User: The target is a formyl transferase C-terminal domain-containing protein from Bacteroidota.

Target sequence: MELIQKNEAQPRKQLKTKALKEAPKLTSENTQIDWSLPIDRIDLFIRGLSPFPSAWTLLINSGEEMKVKIFDCAVENADHTEAIGSLFRSKKELKVAVQGGYLYIKVMQLPAKRKMEIAALLNGYEFDTDAKFV

Starting nanobody, numbered sequentially: QVQLVESGGGLVQPGGSLRLSCAASGFTLGGYLAYWVRQAPGKGPEWLSHMLVALGFTKYTDSVKGRFTISRDNAKNTLYLQMNSLKPDDTAVYYCVALSLSNQGDLYWGQGTQVTVSS

Structure prediction before any mutation:
């Protein structure tokens, strides 16, 4: 059984497949944040996808679900027992509980809005006490 | 076996150049976010540059923008950092880091390569 096709002769052009077939395609699924991972993984994921194509998550707030993009964050290492993905806000800060501490959201984008620094976003958008990322 | 191996570090005078290499084995860089990170004595890690390898999109921190260039050679499965106009403040251990897009728990660090910028 030896009829082996070893000619790679393609009289037409194959340049598009050969030059570009080196990496898996980006999908919405593989740019979604996995909040179950350790804090340093999540920080790197957000950083590496910023500003394009951006990391995203679902925000559950006031009974609504919407897709938001996160562009910048800061790590606070801390022990806590908060539910992973729970959001905590102050006047100028928003943070999410994750494994190993809290990620402070610095720059975020709501649907159909411009990306914003978190202090400015908090002036115009209210997070309920049970808001979370998923 | 999965690993990242940096090379190309050394002693260089201010104003000089070095090219760091990061060879990946056991996985293909194209499915990853790739980073160059450095750590100077007594300081925390500093993110310098990253590449979304599938698209070739790159970003740099302000302290190295215009002086450093991240690039890749897909055939060699290797990431590079070209460092020009080096300053004493660039003295650090430089690490290559790769994070999987399809499995965000897969994070790999190289062993690091020393860069010393001194007269």
């Amino acid at each position: 059984m030896e009829l082996i096709q070893k000619n790679e002769a393609q009289p037409r052009k194959q340049l598009k497949t050969k030059a570009l077939k080196e990496a898996p395609k980006l999908t919405s699924e593989n740019t979604q944040i996995d909040w179950s991972l350790p804090i340093d993984r999540i920080d790197l994921f957000i950083r590496g996808l910023s500003p394009f194509p951006s990391a995203w998550t679902l925000l559950i707030n006031s009974g609504e679900e919407m897709k938001v993009k996160i562009f910048d964050c800061a790590v606070e290492n801390a022990d806590h027992t908060e539910a992973i993905g729970s959001l905590f806000r102050s006047k100028k800060e928003l943070k999410v509980a994750v494994q190993g501490g809290y990620l402070y959201i610095k720059v975020m984008q709501l649907p159909a809005k411009r990306k914003m620094e978190i202090a400015a976003l908090l002036n115009g958008y209210e997070f309920d006490t049970d808001a979370k990322f998923v | 076996q999965v690993q990242l191996v940096e090379s190309g570090g050394g002693l260089v005078q201010p104003g000089g150049s070095l090219r760091l290499s990061c060879a990946a084995s056991g996985f293909t860089l194209g499915g990853y976010l790739a980073y160059w990170v450095r750590q100077a004595p007594g300081k925390g890690p500093e993110w310098l540059s990253h590449m979304l390898v599938a698209l070739g999109f790159t970003k740099y921190t302000d302290s190295v923008k215009g002086r450093f260039t991240i690039s890749r050679d897909n055939a060699k499965n290797t990431l590079y950092l070209q460092m020009n106009s080096l300053k004493p403040d660039d003295t650090a251990v430089y690490y290559c880091v790769a994070l999987s897009l399809s499995n965000q728990g897969d994070l790999y660090w190289g062993q690091g390569t020393q860069v010393t910028v001194s007269s």

Expert: All structures and binding effects here are predicted rather than measured, and may be mistaken.

User: What does Q104->F in the nanobody's CDR3 do?

Expert: It is predicted to be deleterious. Q104 hydrogen-bonds to the backbone of target Q32 and D34 and rests against L37 and F45. Phenylalanine's side chain cannot form those bonds, a likely cause, although this candidate has no reliable pose.

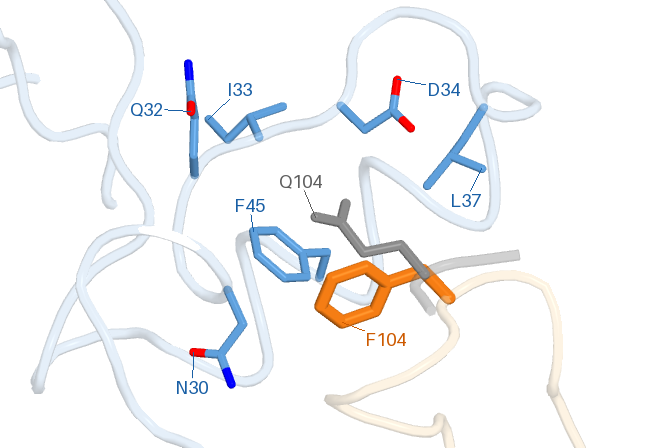
Q104->F near target Q32, D34, L37 and F45, with the old side chain gray, the new one orange and target residues blue. Each close-up shows one of several predicted models, with close polar atoms joined by dashes; the text goes by what most predictions agree on, which may be fewer bonds.

User: And L107->Q, also in CDR3?

Expert: Computed binding goes down sharply. L107 lies against R41 and L44 on a target helix. Glutamine's placement is uncertain, but its polar amide probably suits that contact less than leucine does.

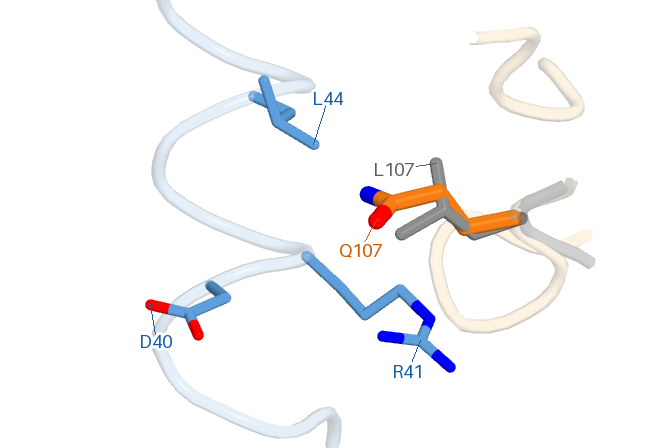
L107->Q laid onto the earlier pose, beside target D40, R41 and L44.

User: How does Y35->M in CDR1 fare?

Expert: It is a much poorer predicted binder. Y35 touches target L44 and G48 and hydrogen-bonds to the L44 backbone. No dependable pose emerges with methionine, which lacks both the ring and the hydroxyl.

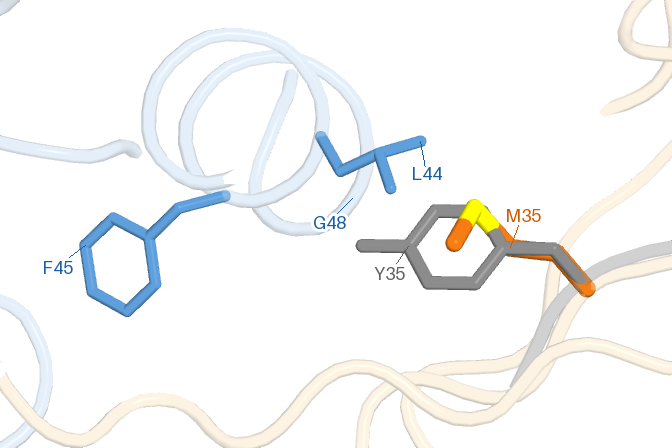
Y35->M laid onto the earlier pose, with target L44, F45 and G48.

User: What about L107->N?

Expert: It underperforms badly in silico. The binding geometry is unresolved, but both amides tried here now suggest that the patch at target R41 and L44 prefers a hydrophobic partner.

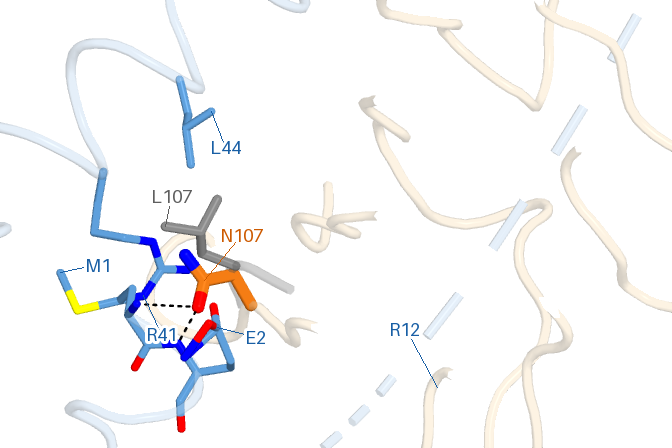
L107->N, with target residues including R41 and L44.

User: And Y35->V?

Expert: This is predicted to be strongly deleterious, so the starting design remains the reference, the best so far. Valine's contacts are unclear. Together with methionine, it implies that hydrophobicity alone cannot replace tyrosine's shape and its bond to target L44.

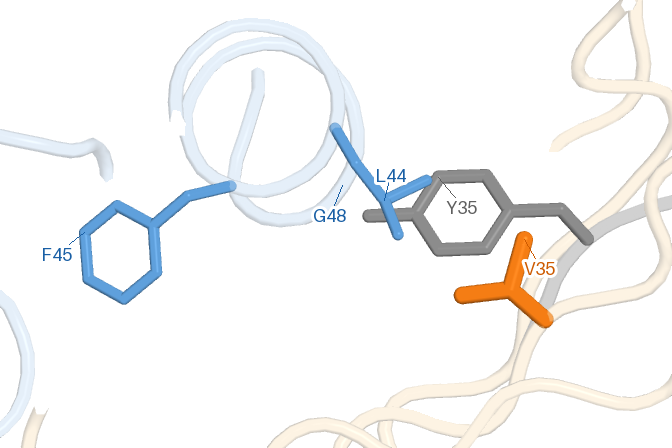
Y35->V, with target L44, F45 and G48.

User: What happens with F57->N in CDR2?

Expert: It is predicted to be neutral and is not kept. F57 sits against P51 and F52 in a target loop. In a shifted pose, N57 instead hydrogen-bonds to the F52 backbone, which may offset the lost packing.

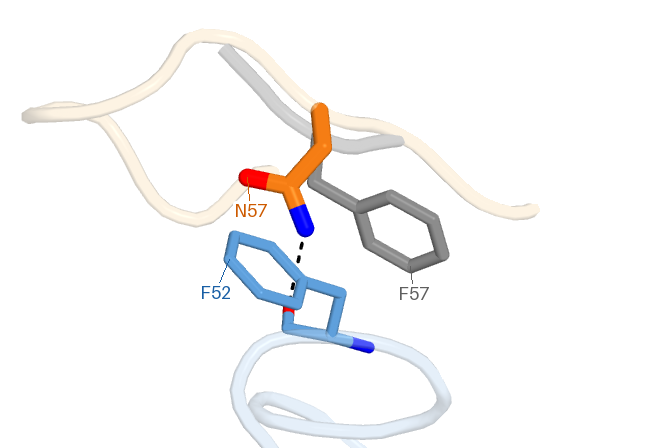
F57->N beside target F52, with the old binder laid onto the new pose.

User: What does L52->V in CDR2 do?

Expert: Computed binding goes up markedly, and this candidate becomes the reference. L52 touches target L26, L49 and P53, whereas V52 touches only P53, and the pose shifts. Losing contacts does not itself explain the gain; perhaps the smaller hydrophobic side chain lets the surrounding loops settle better.

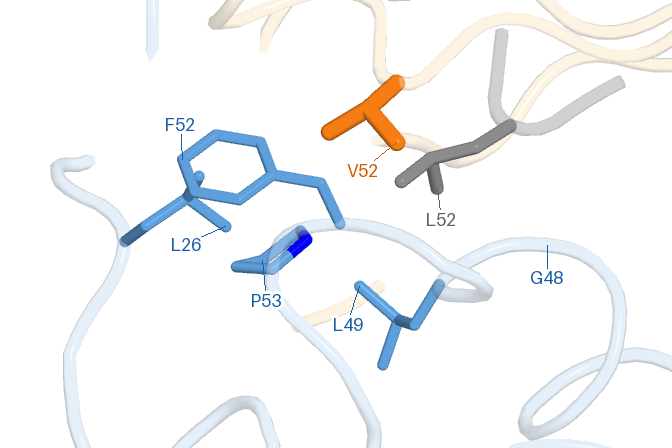
L52->V among target L26, G48, L49, F52 and P53.

User: On that background, how does L101->H in CDR3 compare?

Expert: It is a far poorer predicted binder. L101 contacts target L26, N30 and L49, while histidine retains only L26. As the pose shifts, binder N103 gains a backbone-to-backbone hydrogen bond with target N30, but binder Q104 loses its bonds to target Q32 and D34 and its contact with F45. The more polar ring seems to unsettle the loop's other attachments.

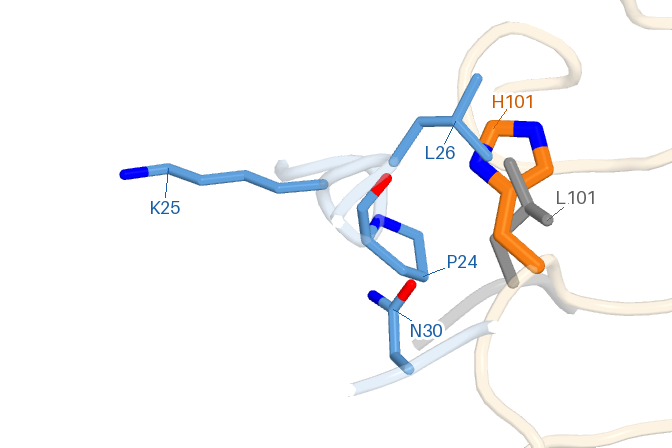
L101->H near target P24, L26 and N30, with the old binder laid onto the new pose.

User: And F57->L?

Expert: Computed binding falls steeply. No trustworthy pose is available, but leucine plausibly offers neither phenylalanine's flat face against target P51 and F52 nor asparagine's compensating hydrogen bond. That comparison is tentative, since the asparagine candidate lacks V52.

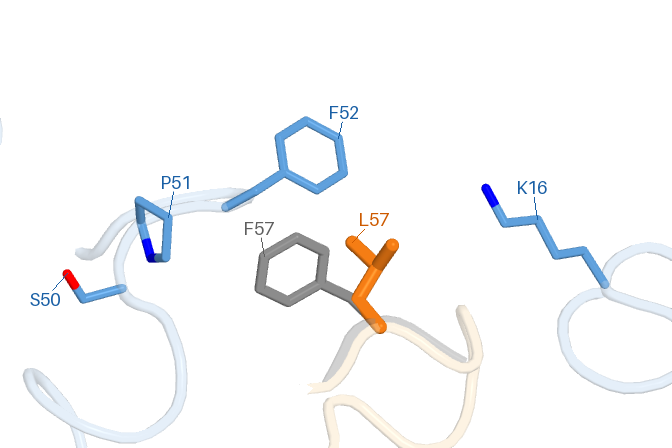
F57->L laid onto the earlier pose, with target S50, P51 and F52.

User: What about L33->N in CDR1?

Expert: It underperforms the reference in silico. L33 lies against target G48 and L49. In a different pose, N33 touches G48 and bonds to its backbone but loses L49. The new bond apparently does not repay the lost hydrophobic contact and the rearrangement.

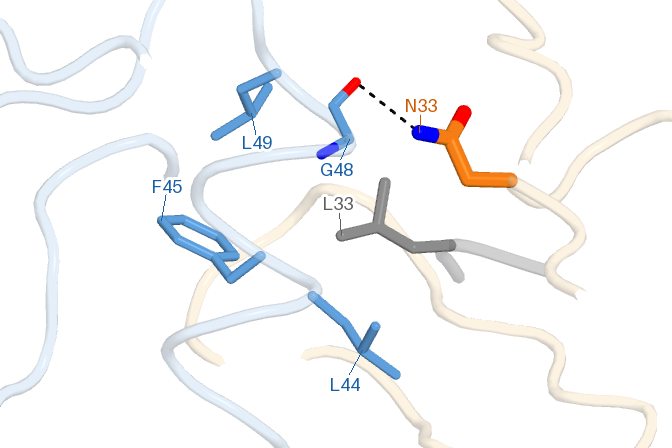
L33->N, with target L44, F45, G48 and L49.

User: How does L101->Y do?

Expert: Computed binding is about unchanged, so L101 stays. Tyrosine keeps target L26 and N30, trades L49 for P24 and F45, and hydrogen-bonds to the P24 backbone. The pose shifts, and binder Q104 loses its bond to target D34. Unlike histidine, tyrosine may add enough to balance what it disturbs.

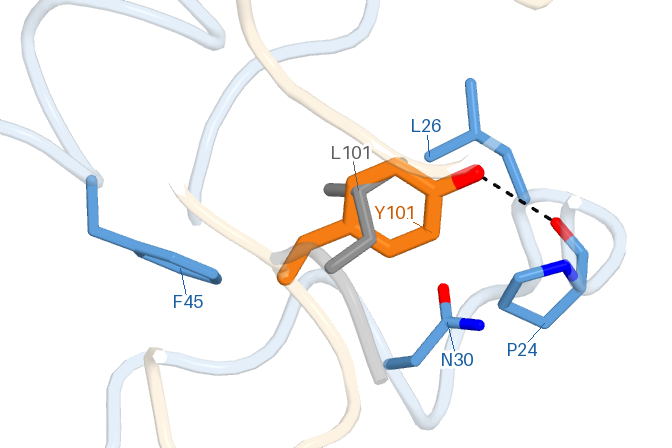
L101->Y near target P24, L26, N30 and F45, with the old binder laid onto the new pose.

User: And L55->E in CDR2?

Expert: The mutation is predicted to be highly deleterious. L55 meets target L26, F52 and P53. Glutamate loses P53 in a shifted pose, and binder L101 loses target N30. Placing a charge against this nonpolar patch is probably costly.

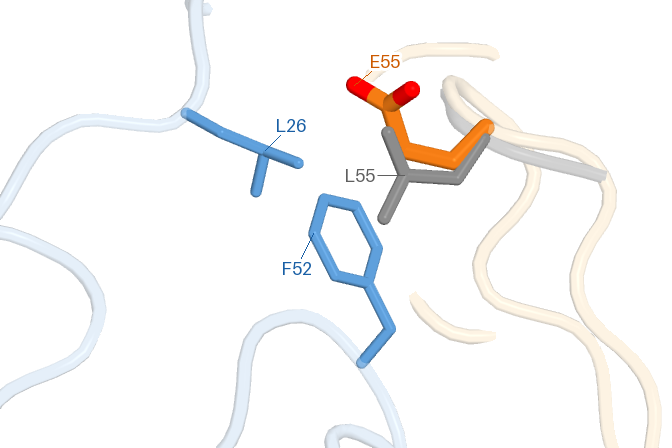
L55->E near target L26 and F52, with the old binder laid onto the new pose.

User: What does T28->N in CDR1 do?

Expert: It outperforms the reference in silico and is carried forward with V52. T28 has no consistent target contact, whereas N28 reaches A23 in a target loop as the pose shifts. Extending the interface's edge may account for the gain.

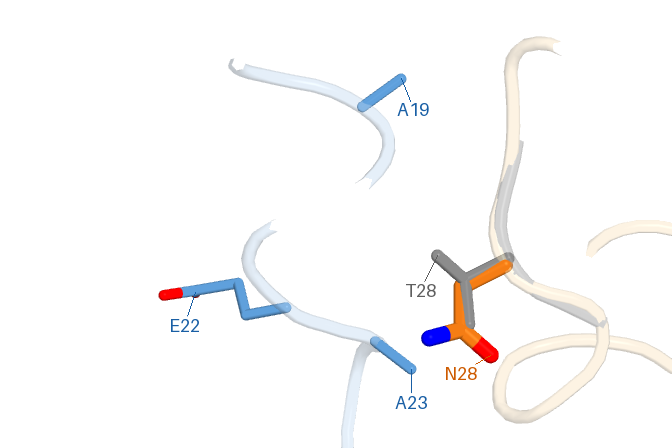
T28->N near target A19, E22 and A23, with the old binder laid onto the new pose.

User: What about G105->R in CDR3?

Expert: This candidate is a better predicted binder and becomes the reference. G105 only grazes target L37 and R41. R105 rests against L37 and hydrogen-bonds to R41 through its own backbone. Binder Y35 also gains target R47, and binder K59 gains target P51. Since R41 is positive too, the benefit probably reflects packing and backbone positioning more than charge.

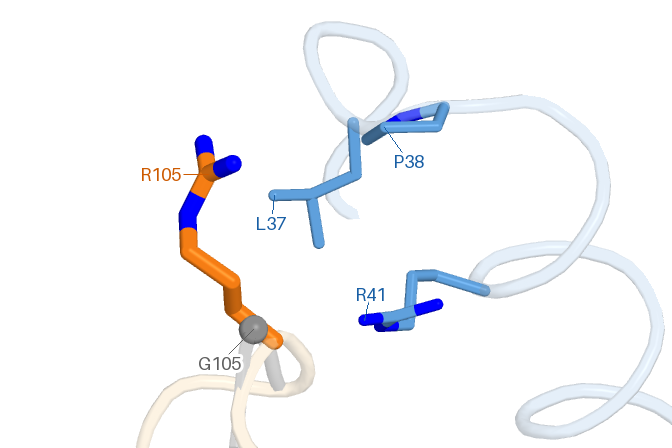
G105->R, with target L37, P38 and R41.

User: And Q104->A?

Expert: Computed binding goes down, so Q104 stays. In a shifted pose, alanine keeps target F45 but loses L37 and the bonds to Q32 and D34. With both small and large nonpolar replacements faring worse, glutamine's hydrogen bonds appear to matter.

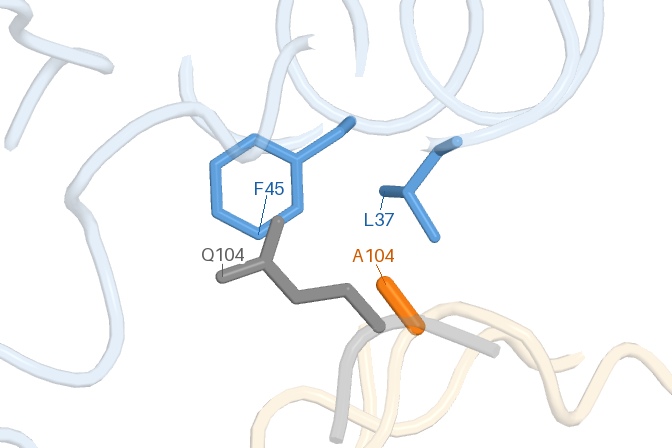
Q104->A near target L37 and F45, with the old binder laid onto the new pose.

User: Which design is best overall?

Expert: The one combining L52->V, T28->N and G105->R. It is a far better predicted binder than the start, with a confidently modelled interface.

Its sequence: QVQLVESGGGLVQPGGSLRLSCAASGFNLGGYLAYWVRQAPGKGPEWLSHMVVALGFTKYTDSVKGRFTISRDNAKNTLYLQMNSLKPDDTAVYYCVALSLSNQRDLYWGQGTQVTVSS

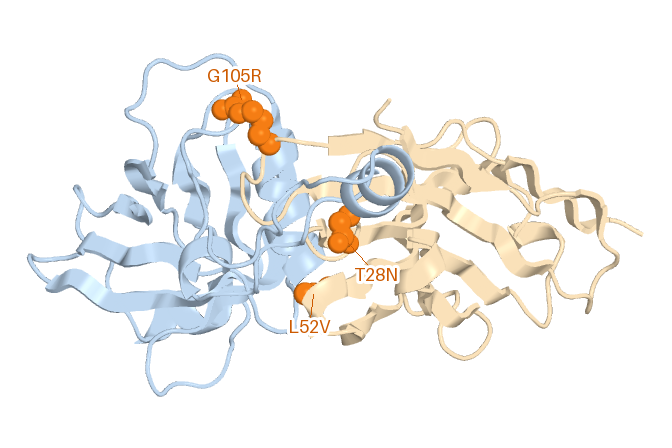
The final complex, with the target pale blue, the binder pale orange and the side chains of N28, V52 and R105 as orange spheres.

User: What does this target want from a binder?

Expert: The predictions favor hydrophobic packing secured by hydrogen bonds to the target's backbone. Along the target's helical stretch from R41 to L49, the binder presents nonpolar L33, W47, L99 and L107, while Y35 and H50 supply hydrogen bonds. W47, H50 and L99 are untested by mutation.

Around target L26 and P51 to P53, the favored binder residues are a compact V52, a nonpolar L55, an aromatic F57, and leucine or tyrosine at 101. Asparagine at 57 is tolerated in the starting background.

Elsewhere, the predictions favor binder Q104 bonding to target Q32 and D34, binder R105 against target L37, and binder N28, which in the final model bonds to the backbone of target K21.

They disfavor amides at binder positions 33 and 107, glutamate at 55, histidine at 101, leucine at 57, and nonpolar replacements that remove the hydrogen bonds of Y35 or Q104.